How does a small helical protein hold on to a surface that is greasy in the middle and polar at the edges? This site, on an Rrf2 family transcriptional regulator from Lactobacillales, offers leucine, phenylalanine and methionine side chains bordered by acidic residues and backbone groups. A binder has to cover the former without leaving the latter short of partners.

The target sequence: MAFSVAFSQALEIVGYVNAKANAEHYDYLGIQKISEMLNIPVPSIKKISGVLKKTGILDSKTGINGGLRLARAPEAISVYDVFVAIEGTAPIFQVHTDINRQAFVNQAKIDRWLQAGTAVLGQAETAMLQVFKKTSIADLDRI

The starting binder, a 77-residue minibinder: NNIESDFREILRAFFSFLRAIASGDLDGRRARDFLRRLERLFERALSSTSDEGVRALLREMMDWFLSMVQRHIRKNQ

Modelled complex:
């Protein structure tokens, strides 16, 4: 898969926290509530939110009134910020270039095939990442 | 529509569903309506491109969006 489950769940958590803040006035949204409403296990939310806190996307508070909130205004959080926090900067599609090229009779042909596949995936990744960079969490509320 | 517009529209649909969950405004029928609308958006986007890299990305996005919506439908049945 090009995307990890962690990235899609990070988008769910950030999107839900943002939507809840817009619909209700609250300081922090409890992790148990997030788990219940999104059907994401608490351990997964804790792991993902830990990464998002370290990268300045979410803020947290401990205790019975604690939970998660956006660390910055939704206008200041891009979808790209979430993507990089979870996935890093590695290519989204990785063509396995560790294929045993010596097992193929026509090694020049397999090299051209791998290069063509990498170029196609690179163009698609670039287009998607440009959308992510230009799209804030606030932009996604304007539907 | 170009492909950037399609990616953005899909993201907006994804967040629209999250807003419905957050507002408590989503029952099983409305979740199925969201699923049908999301499927139509993906079908349109897939039909508008022959680029296999773009199509692969769209299928990945479709899989996690549909999974999210279906989890909600199953929980509320």
């Amino acid at each position: 898969m090009a995307f990890s489950v962690a990235f899609s769940q990070a988008l769910e958590i950030v999107g839900y926290v943002n939507a809840k803040a817009n619909a209700e006035h609250y300081d922090y949204l409890g992790i148990q509530k997030i788990s219940e409403m999104l059907n994401i296990p608490v351990p997964s939310i804790k792991k993902i939110s830990g990464v998002l806190k370290k990268t300045g996307i979410l803020d947290s508070k401990t205790g019975i009134n604690g939970g998660l909130r956006l660390a910055r205004a939704p206008e200041a959080i891009s979808v790209y910020d979430v993507f990089v926090a979870i996935e890093g900067t590695a290519p989204i599609f990785q063509v396995h270039t560790d294929i045993n090229r010596q097992a193929f009779v026509n090694q020049a042909k397999i090299d051209r095939w791998l290069q063509a596949g990498t170029a196609v995936l690179g163009q698609a990744e670039t287009a998607m990442l440009q959308v992510f960079k230009k799209t804030s969490i606030a932009d996604l509320d304007r539907i | 529509n170009n492909i950037e517009s399609d990616f953005r529209e899909i993201l907006r649909a994804f967040f629209s569903f999250l807003r419905a969950i957050a507002s408590g405004d989503l029952d099983g029928r409305r979740a199925r309506d969201f699923l049908r609308r999301l499927e139509r958006l993906f079908e349109r986007a897939l039909s508008s491109t022959s680029d296999e890299g773009v199509r692969a990305l769209l299928r990945e996005m479709m899989d996690w969006f549909l999974s999210m919506v279906q989890r909600h439908i199953r929980k509320n049945q």

The binder meets the target with its first and third helices. Every structure and every verdict on binding here comes from computation, with no experiment behind it. Each variant is made from, and compared with, the best design so far, called the template.

## Variant 1: L18M

The binder's Leu18, in helix 1, rests on target Glu12 and Gly15. What happens with an unbranched methionine there?

Result: L18M is predicted to weaken binding. Met18 keeps Glu12 but loses Gly15, although binder Arg71 gains contact with target Asn39. A branched side chain probably fills the space over the glycine better.

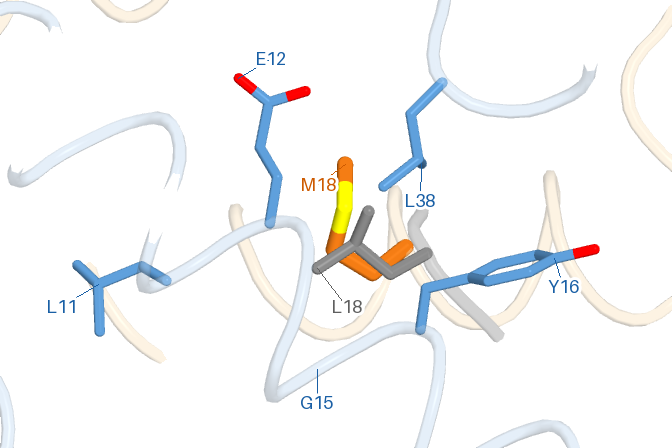
L18M near target Glu12 and Gly15, with the old side chain gray, the new one orange and target residues blue. Dashes in these pictures mark polar contacts in a single prediction; the text counts only contacts that most of the models share.

## Variant 2: E4D/R12V

In helix 1, Glu4 lies against target Val131, and Arg12 against target Leu140 and Ile143. Can both be shortened?

Result: This variant is expected to be a much weaker binder, with no reliable placement on the target. Lost reach or poorer helix formation could be responsible, and neither substitution can be singled out.

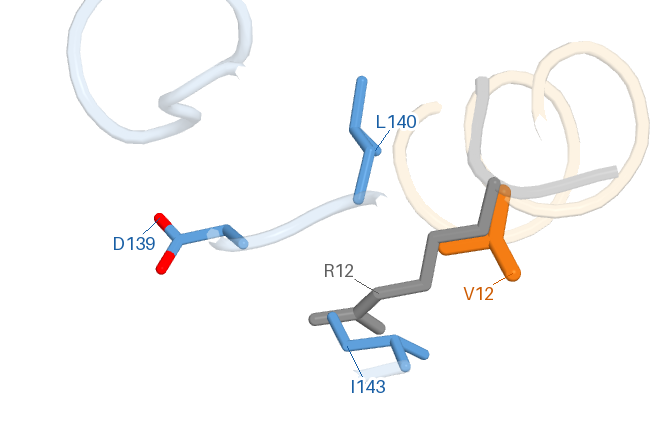
R12V beside target Asp139, Leu140 and Ile143.

## Variant 3: H72Q

His72, in the binder's helix 3, only grazes target Met37. What does glutamine do in its place?

Result: The substitution is predicted to strengthen binding. Gln72 hydrogen-bonds to the backbone of Met37, and binder Arg71 now lies against target Asn39. The flexible amide seems to reach a partner that the ring could not. H72Q joins the template.

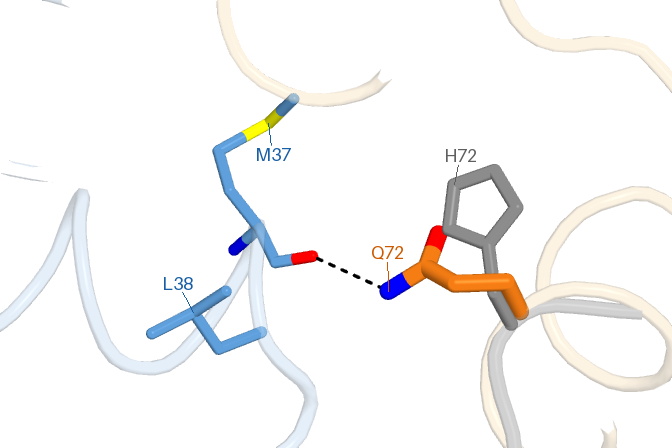
H72Q beside target Met37 and Leu38.

## Variant 4: R8L

The binder's Arg8, in helix 1, brushes target Val131, Lys134, Thr135 and Leu140. How does leucine compare?

Result: A stronger binder is expected, and R8L is carried forward. Leu8 only skims Val131, Thr135 and Leu140. Binder Phe7 gains target Ala127, while binder Trp64 loses target Leu11. These contacts explain little, but removing a positive charge near Lys134 from a largely nonpolar patch may help.

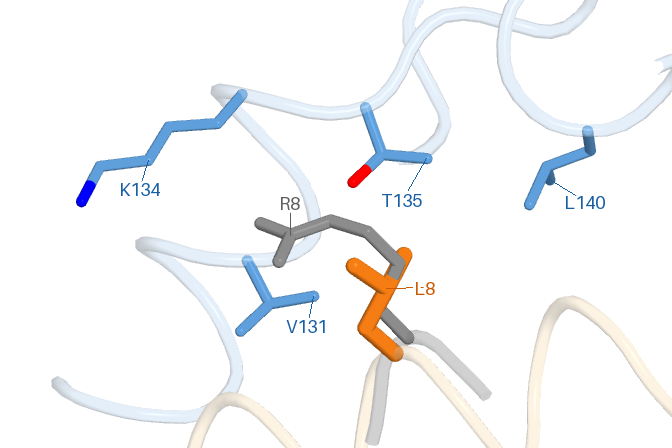
R8L among target Val131, Lys134, Thr135 and Leu140.

## Variant 5: F14W/R71E

Phe14 in helix 1 covers target Leu11 and Glu12. Arg71 in helix 3 forms a salt bridge with that glutamate and hydrogen-bonds with target Leu38 and Asn39. What follows from a larger ring and a reversed charge?

Result: The pair is predicted to weaken binding severely, leaving the complex uncertain. Glu71 might repel Glu12, and tryptophan might crowd the interface; their effects cannot be separated.

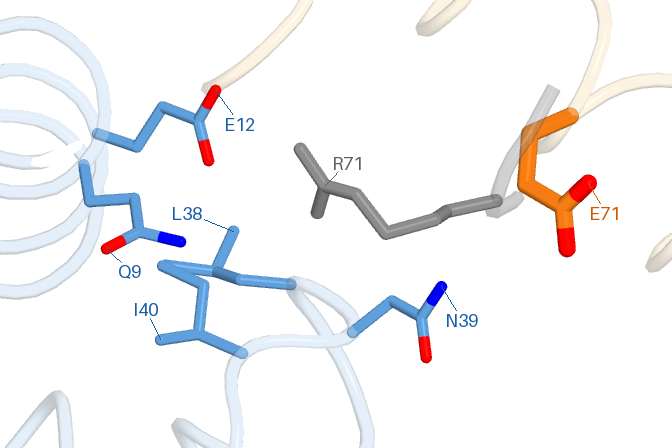
R71E near target Glu12, Leu38 and Asn39.

## Variant 6: E4Q/L11Q

The binder's Glu4 touches target Val131 and now pairs with Lys134, while its Leu11 sits on target Phe132 and Leu140. Does glutamine suit these helix 1 positions?

Result: A far weaker binder is expected, and no dependable binding arrangement emerges. The variant both removes a charge partner and puts an amide against hydrophobic residues, so either change could be costly.

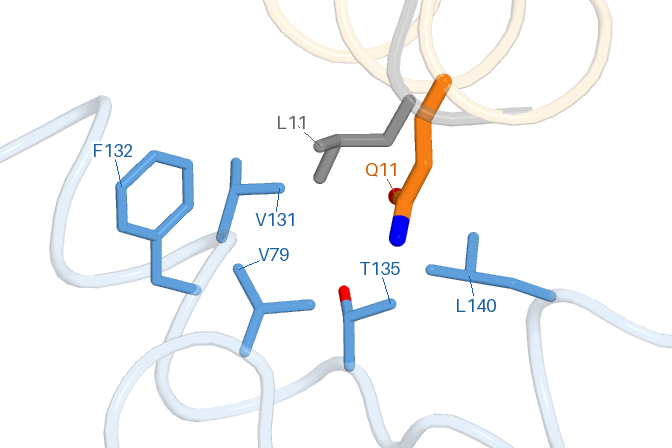
L11Q near target Phe132 and Leu140, with the variant overlaid on the earlier design's pose.

## Variant 7: W64L

Trp64, in helix 3, leans on target Phe3 and Ser8. Can leucine do that job?

Result: W64L is predicted to weaken binding. Leu64 keeps both neighbours and adds target Val5, but binder Phe7, Phe14 and Arg71 lose their contacts with target Ala127, Leu11 and Leu38, respectively. The broad indole may help seat both helices.

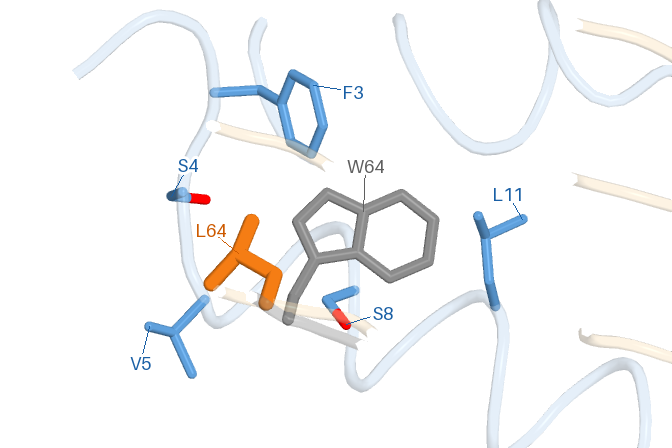
W64L near target Phe3, Val5 and Ser8.

## Variant 8: F7M

The binder's Phe7, in helix 1, spans target Ala127, Met128 and Val131. What if methionine replaces the ring?

Result: The variant is expected to be a weaker binder. Met7 retains Met128 and Val131 but misses Ala127, and binder Arg12 settling against target Leu140 does not compensate. The slimmer chain probably covers this patch less fully.

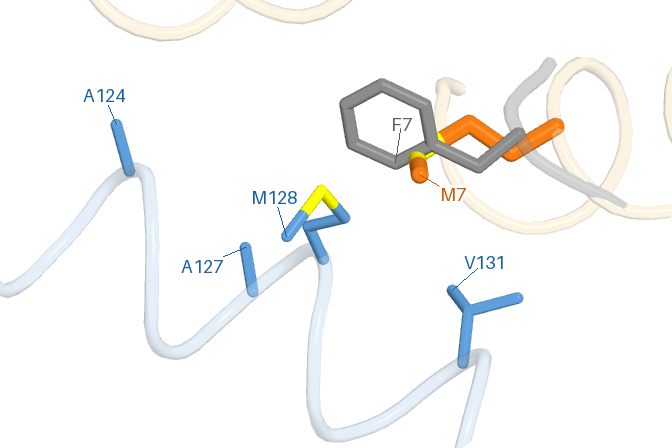
F7M facing target Ala127, Met128 and Val131.

## Variant 9: E4M/A22P

At one end of helix 1, Glu4 meets target Val131 and Lys134. At the other, Ala22 nestles against target Tyr16, Ala19 and Lys20, its backbone hydrogen-bonded to the lysine. How do methionine and proline fare?

Result: Together they are predicted to weaken binding greatly, and the binder's position becomes unclear. Proline may distort the helix end, and methionine cannot form the salt bridge, but neither is tested alone.

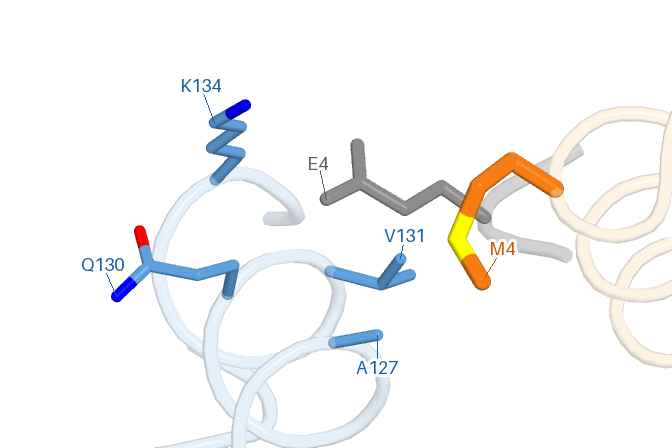
E4M near target Val131 and Lys134, with the variant superimposed on the earlier design's pose.

## Variant 10: V54M

Val54, early in helix 3, is only just in touch with target Ala124. Does a longer side chain matter?

Result: Predicted binding is essentially unchanged, so the template stays. Met54 sits more firmly on Ala124, but this extra contact apparently adds little.

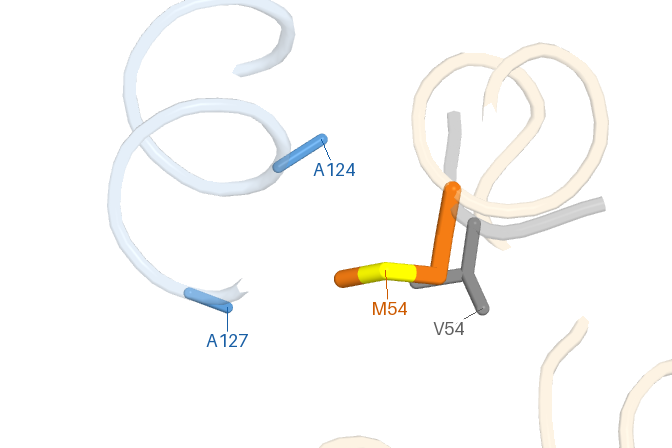
V54M beside target Ala124 and Ala127.

## Variant 11: E60K

Glu60, in helix 3, lies along target Met1, Ala2 and Phe3 and hydrogen-bonds to the backbone of Ala2 and Phe3. What does lysine do here?

Result: E60K is expected to give a much weaker binder. Lys60 turns toward target Ile92 and Phe93, giving up those hydrogen bonds. Binder Trp64 gains a bond to target Ser8, while binder Arg71 loses one to Asn39. A carboxylate can accept hydrogen bonds from backbone NH groups and lysine's ammonium cannot, which likely matters.

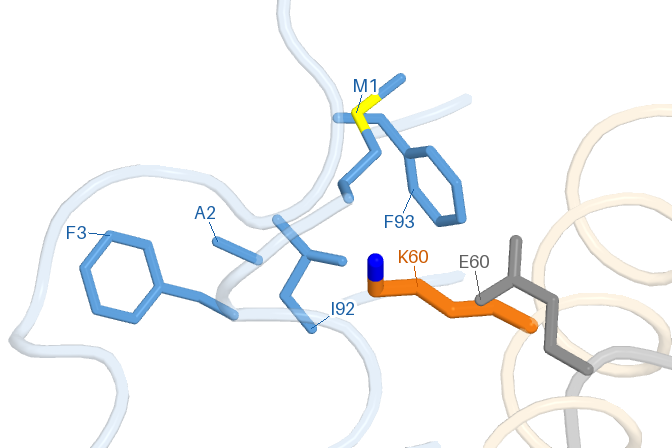
E60K with target Met1, Ala2, Phe3, Ile92 and Phe93.

## Variant 12: F7L

Return to the binder's Phe7, over target Ala127, Met128 and Val131. How does a branched leucine perform?

Result: It is predicted to weaken binding sharply. Like methionine, Leu7 misses Ala127. Binder Phe14 also loses target Leu11, and binder Glu60 and Arg71 lose bonds to the target backbone at Ala2 and Leu38. Both replacements suggest that the ring's size and shape matter beyond its greasiness.

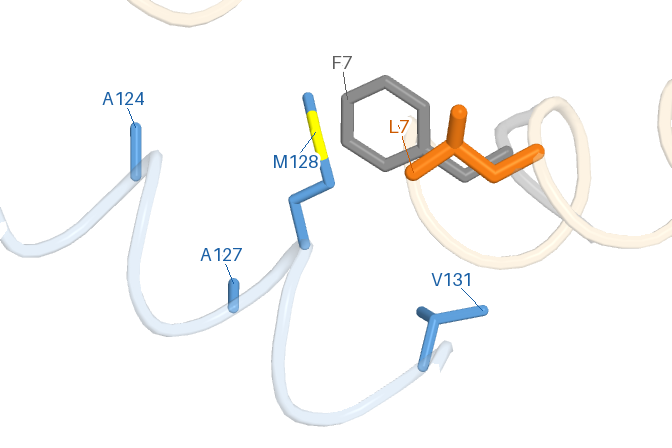
F7L facing target Ala127, Met128 and Val131.

## Variant 13: E60Q

The binder's Glu60 holds the target backbone at Ala2 and Phe3. Is glutamine, similar in shape but neutral, equivalent?

Result: A far weaker binder is expected. Gln60 touches target Met1, Ala2 and Phe93 and keeps the bond to Phe3, but not the one to Ala2. Binder Leu11 loses target Leu140, and binder Arg71 loses its bonds to Leu38 and Asn39. Taken with lysine, this points to the carboxylate itself as the anchor.

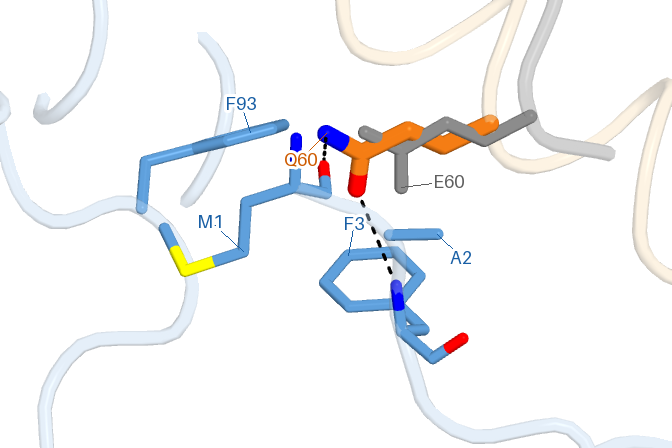
E60Q near target Met1, Ala2, Phe3 and Phe93.

## Variant 14: E60Q/S67G

Ser67, in helix 3, has no lasting contact with the target. What if it becomes glycine while Glu60, the partner of target Met1 to Phe3, again becomes glutamine?

Result: This combination is predicted to weaken binding greatly. Gln60 touches only Phe3, Gly67 finds no steady partner, and binder Arg71 lets go of target Leu38 and Asn39. E60Q alone is already very costly, so the glycine's share is unclear.

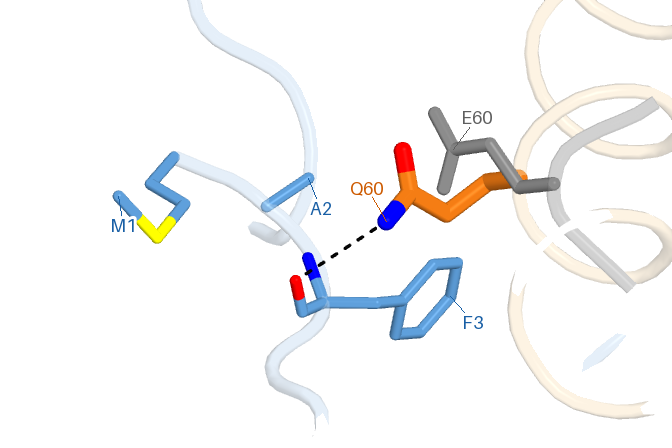
E60Q beside target Met1, Ala2 and Phe3.

## Variant 15: F14R

The binder's Phe14 lies over target Leu11 and Glu12. With an acid so close, what does arginine achieve?

Result: The variant is expected to be a much weaker binder. Arg14 does form a salt bridge with Glu12 and hydrogen bonds with target Ser8, but it leaves Leu11, and binder Arg71 loses its bond to target Asn39. The new polar contacts probably cannot repay the lost hydrophobic cover and the cost of burying a charge.

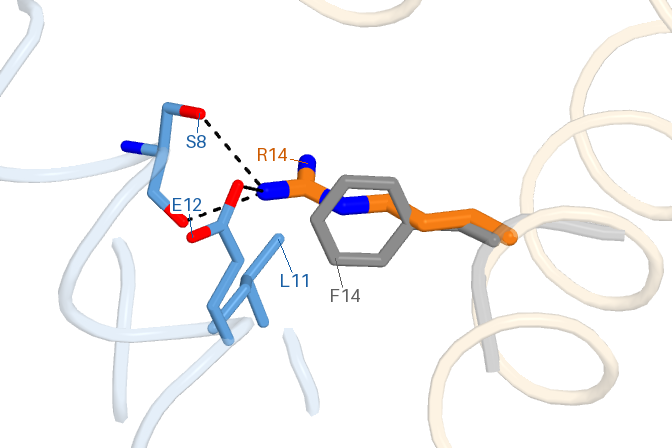
F14R near target Ser8, Leu11 and Glu12.

## Variant 16: G53D

The binder's Gly53, at the start of helix 3, makes glancing contact with target Ala124. How is an aspartate received?

Result: G53D is predicted to leave binding about the same and is not kept. Asp53 also just brushes Ala124, suggesting a position at the interface's margin.

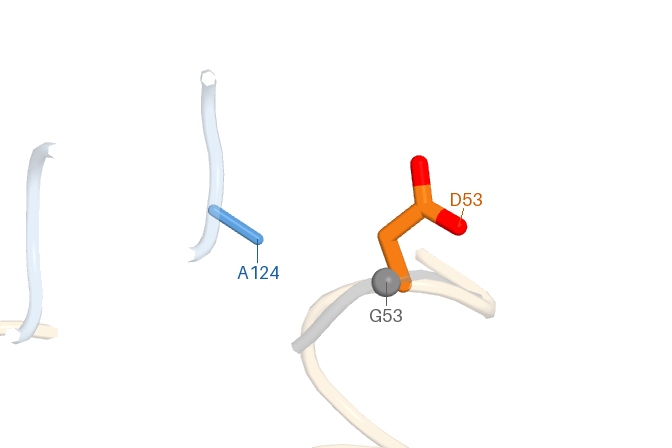
G53D beside target Ala124.

## Variant 17: F15E/M68Q

Phe15, in helix 1, fits against target Gly15, Ile137 and Leu140, and Met68, in helix 3, against target Glu12. What happens when both turn polar?

Result: The substitutions are predicted to weaken binding drastically, with no trustworthy complex to inspect. An acid in a hydrophobic hollow near target Asp141 is a plausible cause, though M68Q may contribute.

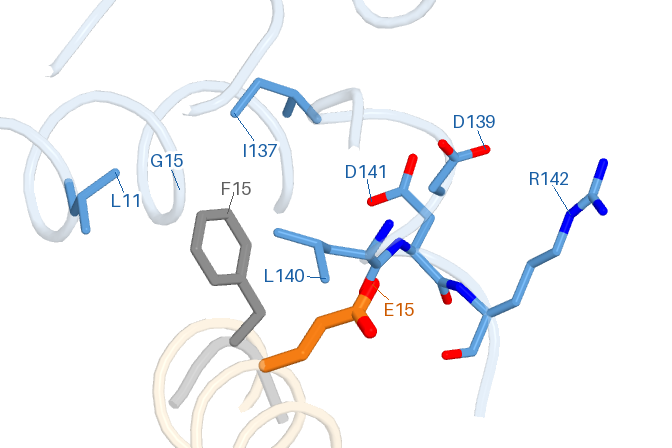
F15E near target Gly15, Ile137, Leu140 and Asp141, with the variant placed on the earlier design's pose.

## Variant 18: L18I/D51N

The binder's Leu18 rests on target Glu12 and Gly15, while Asp51, in the loop before helix 3, has no steady target partner. What do an isomer and an amide change?

Result: A stronger binder is expected, and both substitutions enter the template. Ile18 keeps Glu12 and Gly15 and adds target Tyr16, while Asn51 hydrogen-bonds to the backbone of target Val120. Binder Glu4 gains target Ala127, and binder Ala22 loses Ala19. Better packing, the new hydrogen bond or both could explain the gain.

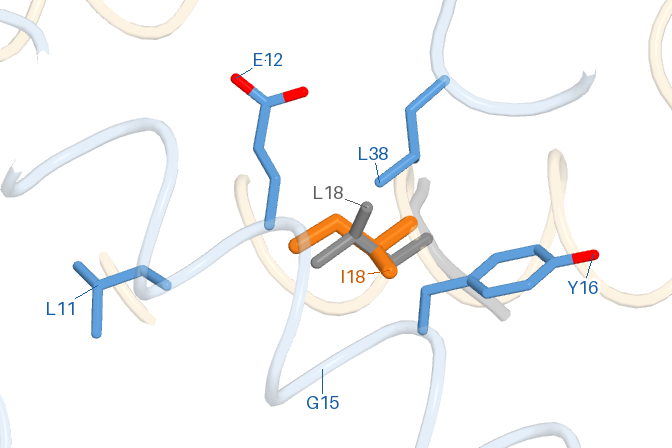
L18I near target Glu12, Gly15 and Tyr16.

## What this target asks of a binder

The best design carries R8L/L18I/D51N/H72Q. It has a confidently modelled interface and is predicted to bind much more strongly than the starting design.

Its sequence: NNIESDFLEILRAFFSFIRAIASGDLDGRRARDFLRRLERLFERALSSTSNEGVRALLREMMDWFLSMVQRQIRKNQ

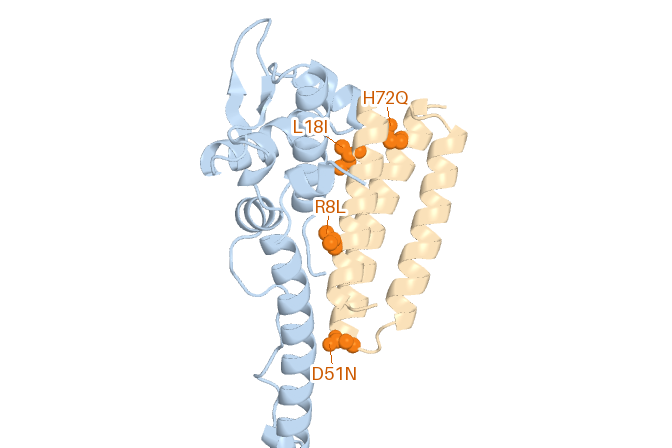
The final complex, with the target pale blue, the binder pale orange and side chains that differ from the start shown as orange spheres.

The predictions favor a hydrophobic centre built on aromatic rings: binder Phe7 over target Ala127, Met128 and Val131, binder Phe14 over target Leu11, and binder Trp64 against target Phe3. Binder Leu11, Phe15 and Leu57 complete that surface, although none is changed alone. Position 18 appears to suit a branched side chain over target Gly15, and position 8 does better with leucine than arginine.

Around the centre, the predictions favor polar groups that reach the target's backbone. The clearest cases are the binder's Glu60 carboxylate at the target's N-terminus and its Gln72 amide at target Met37. Binder Asn51 at target Val120 and binder Arg71 at target Glu12 fit this picture, but their evidence comes from paired substitutions. Binder positions 53 and 54 tolerate the changes tried.

The changes to avoid, by these predictions, are shrinking the rings at binder positions 7 and 64, removing the negative charge at 60, and trading the hydrophobic cover at 14 for a salt bridge.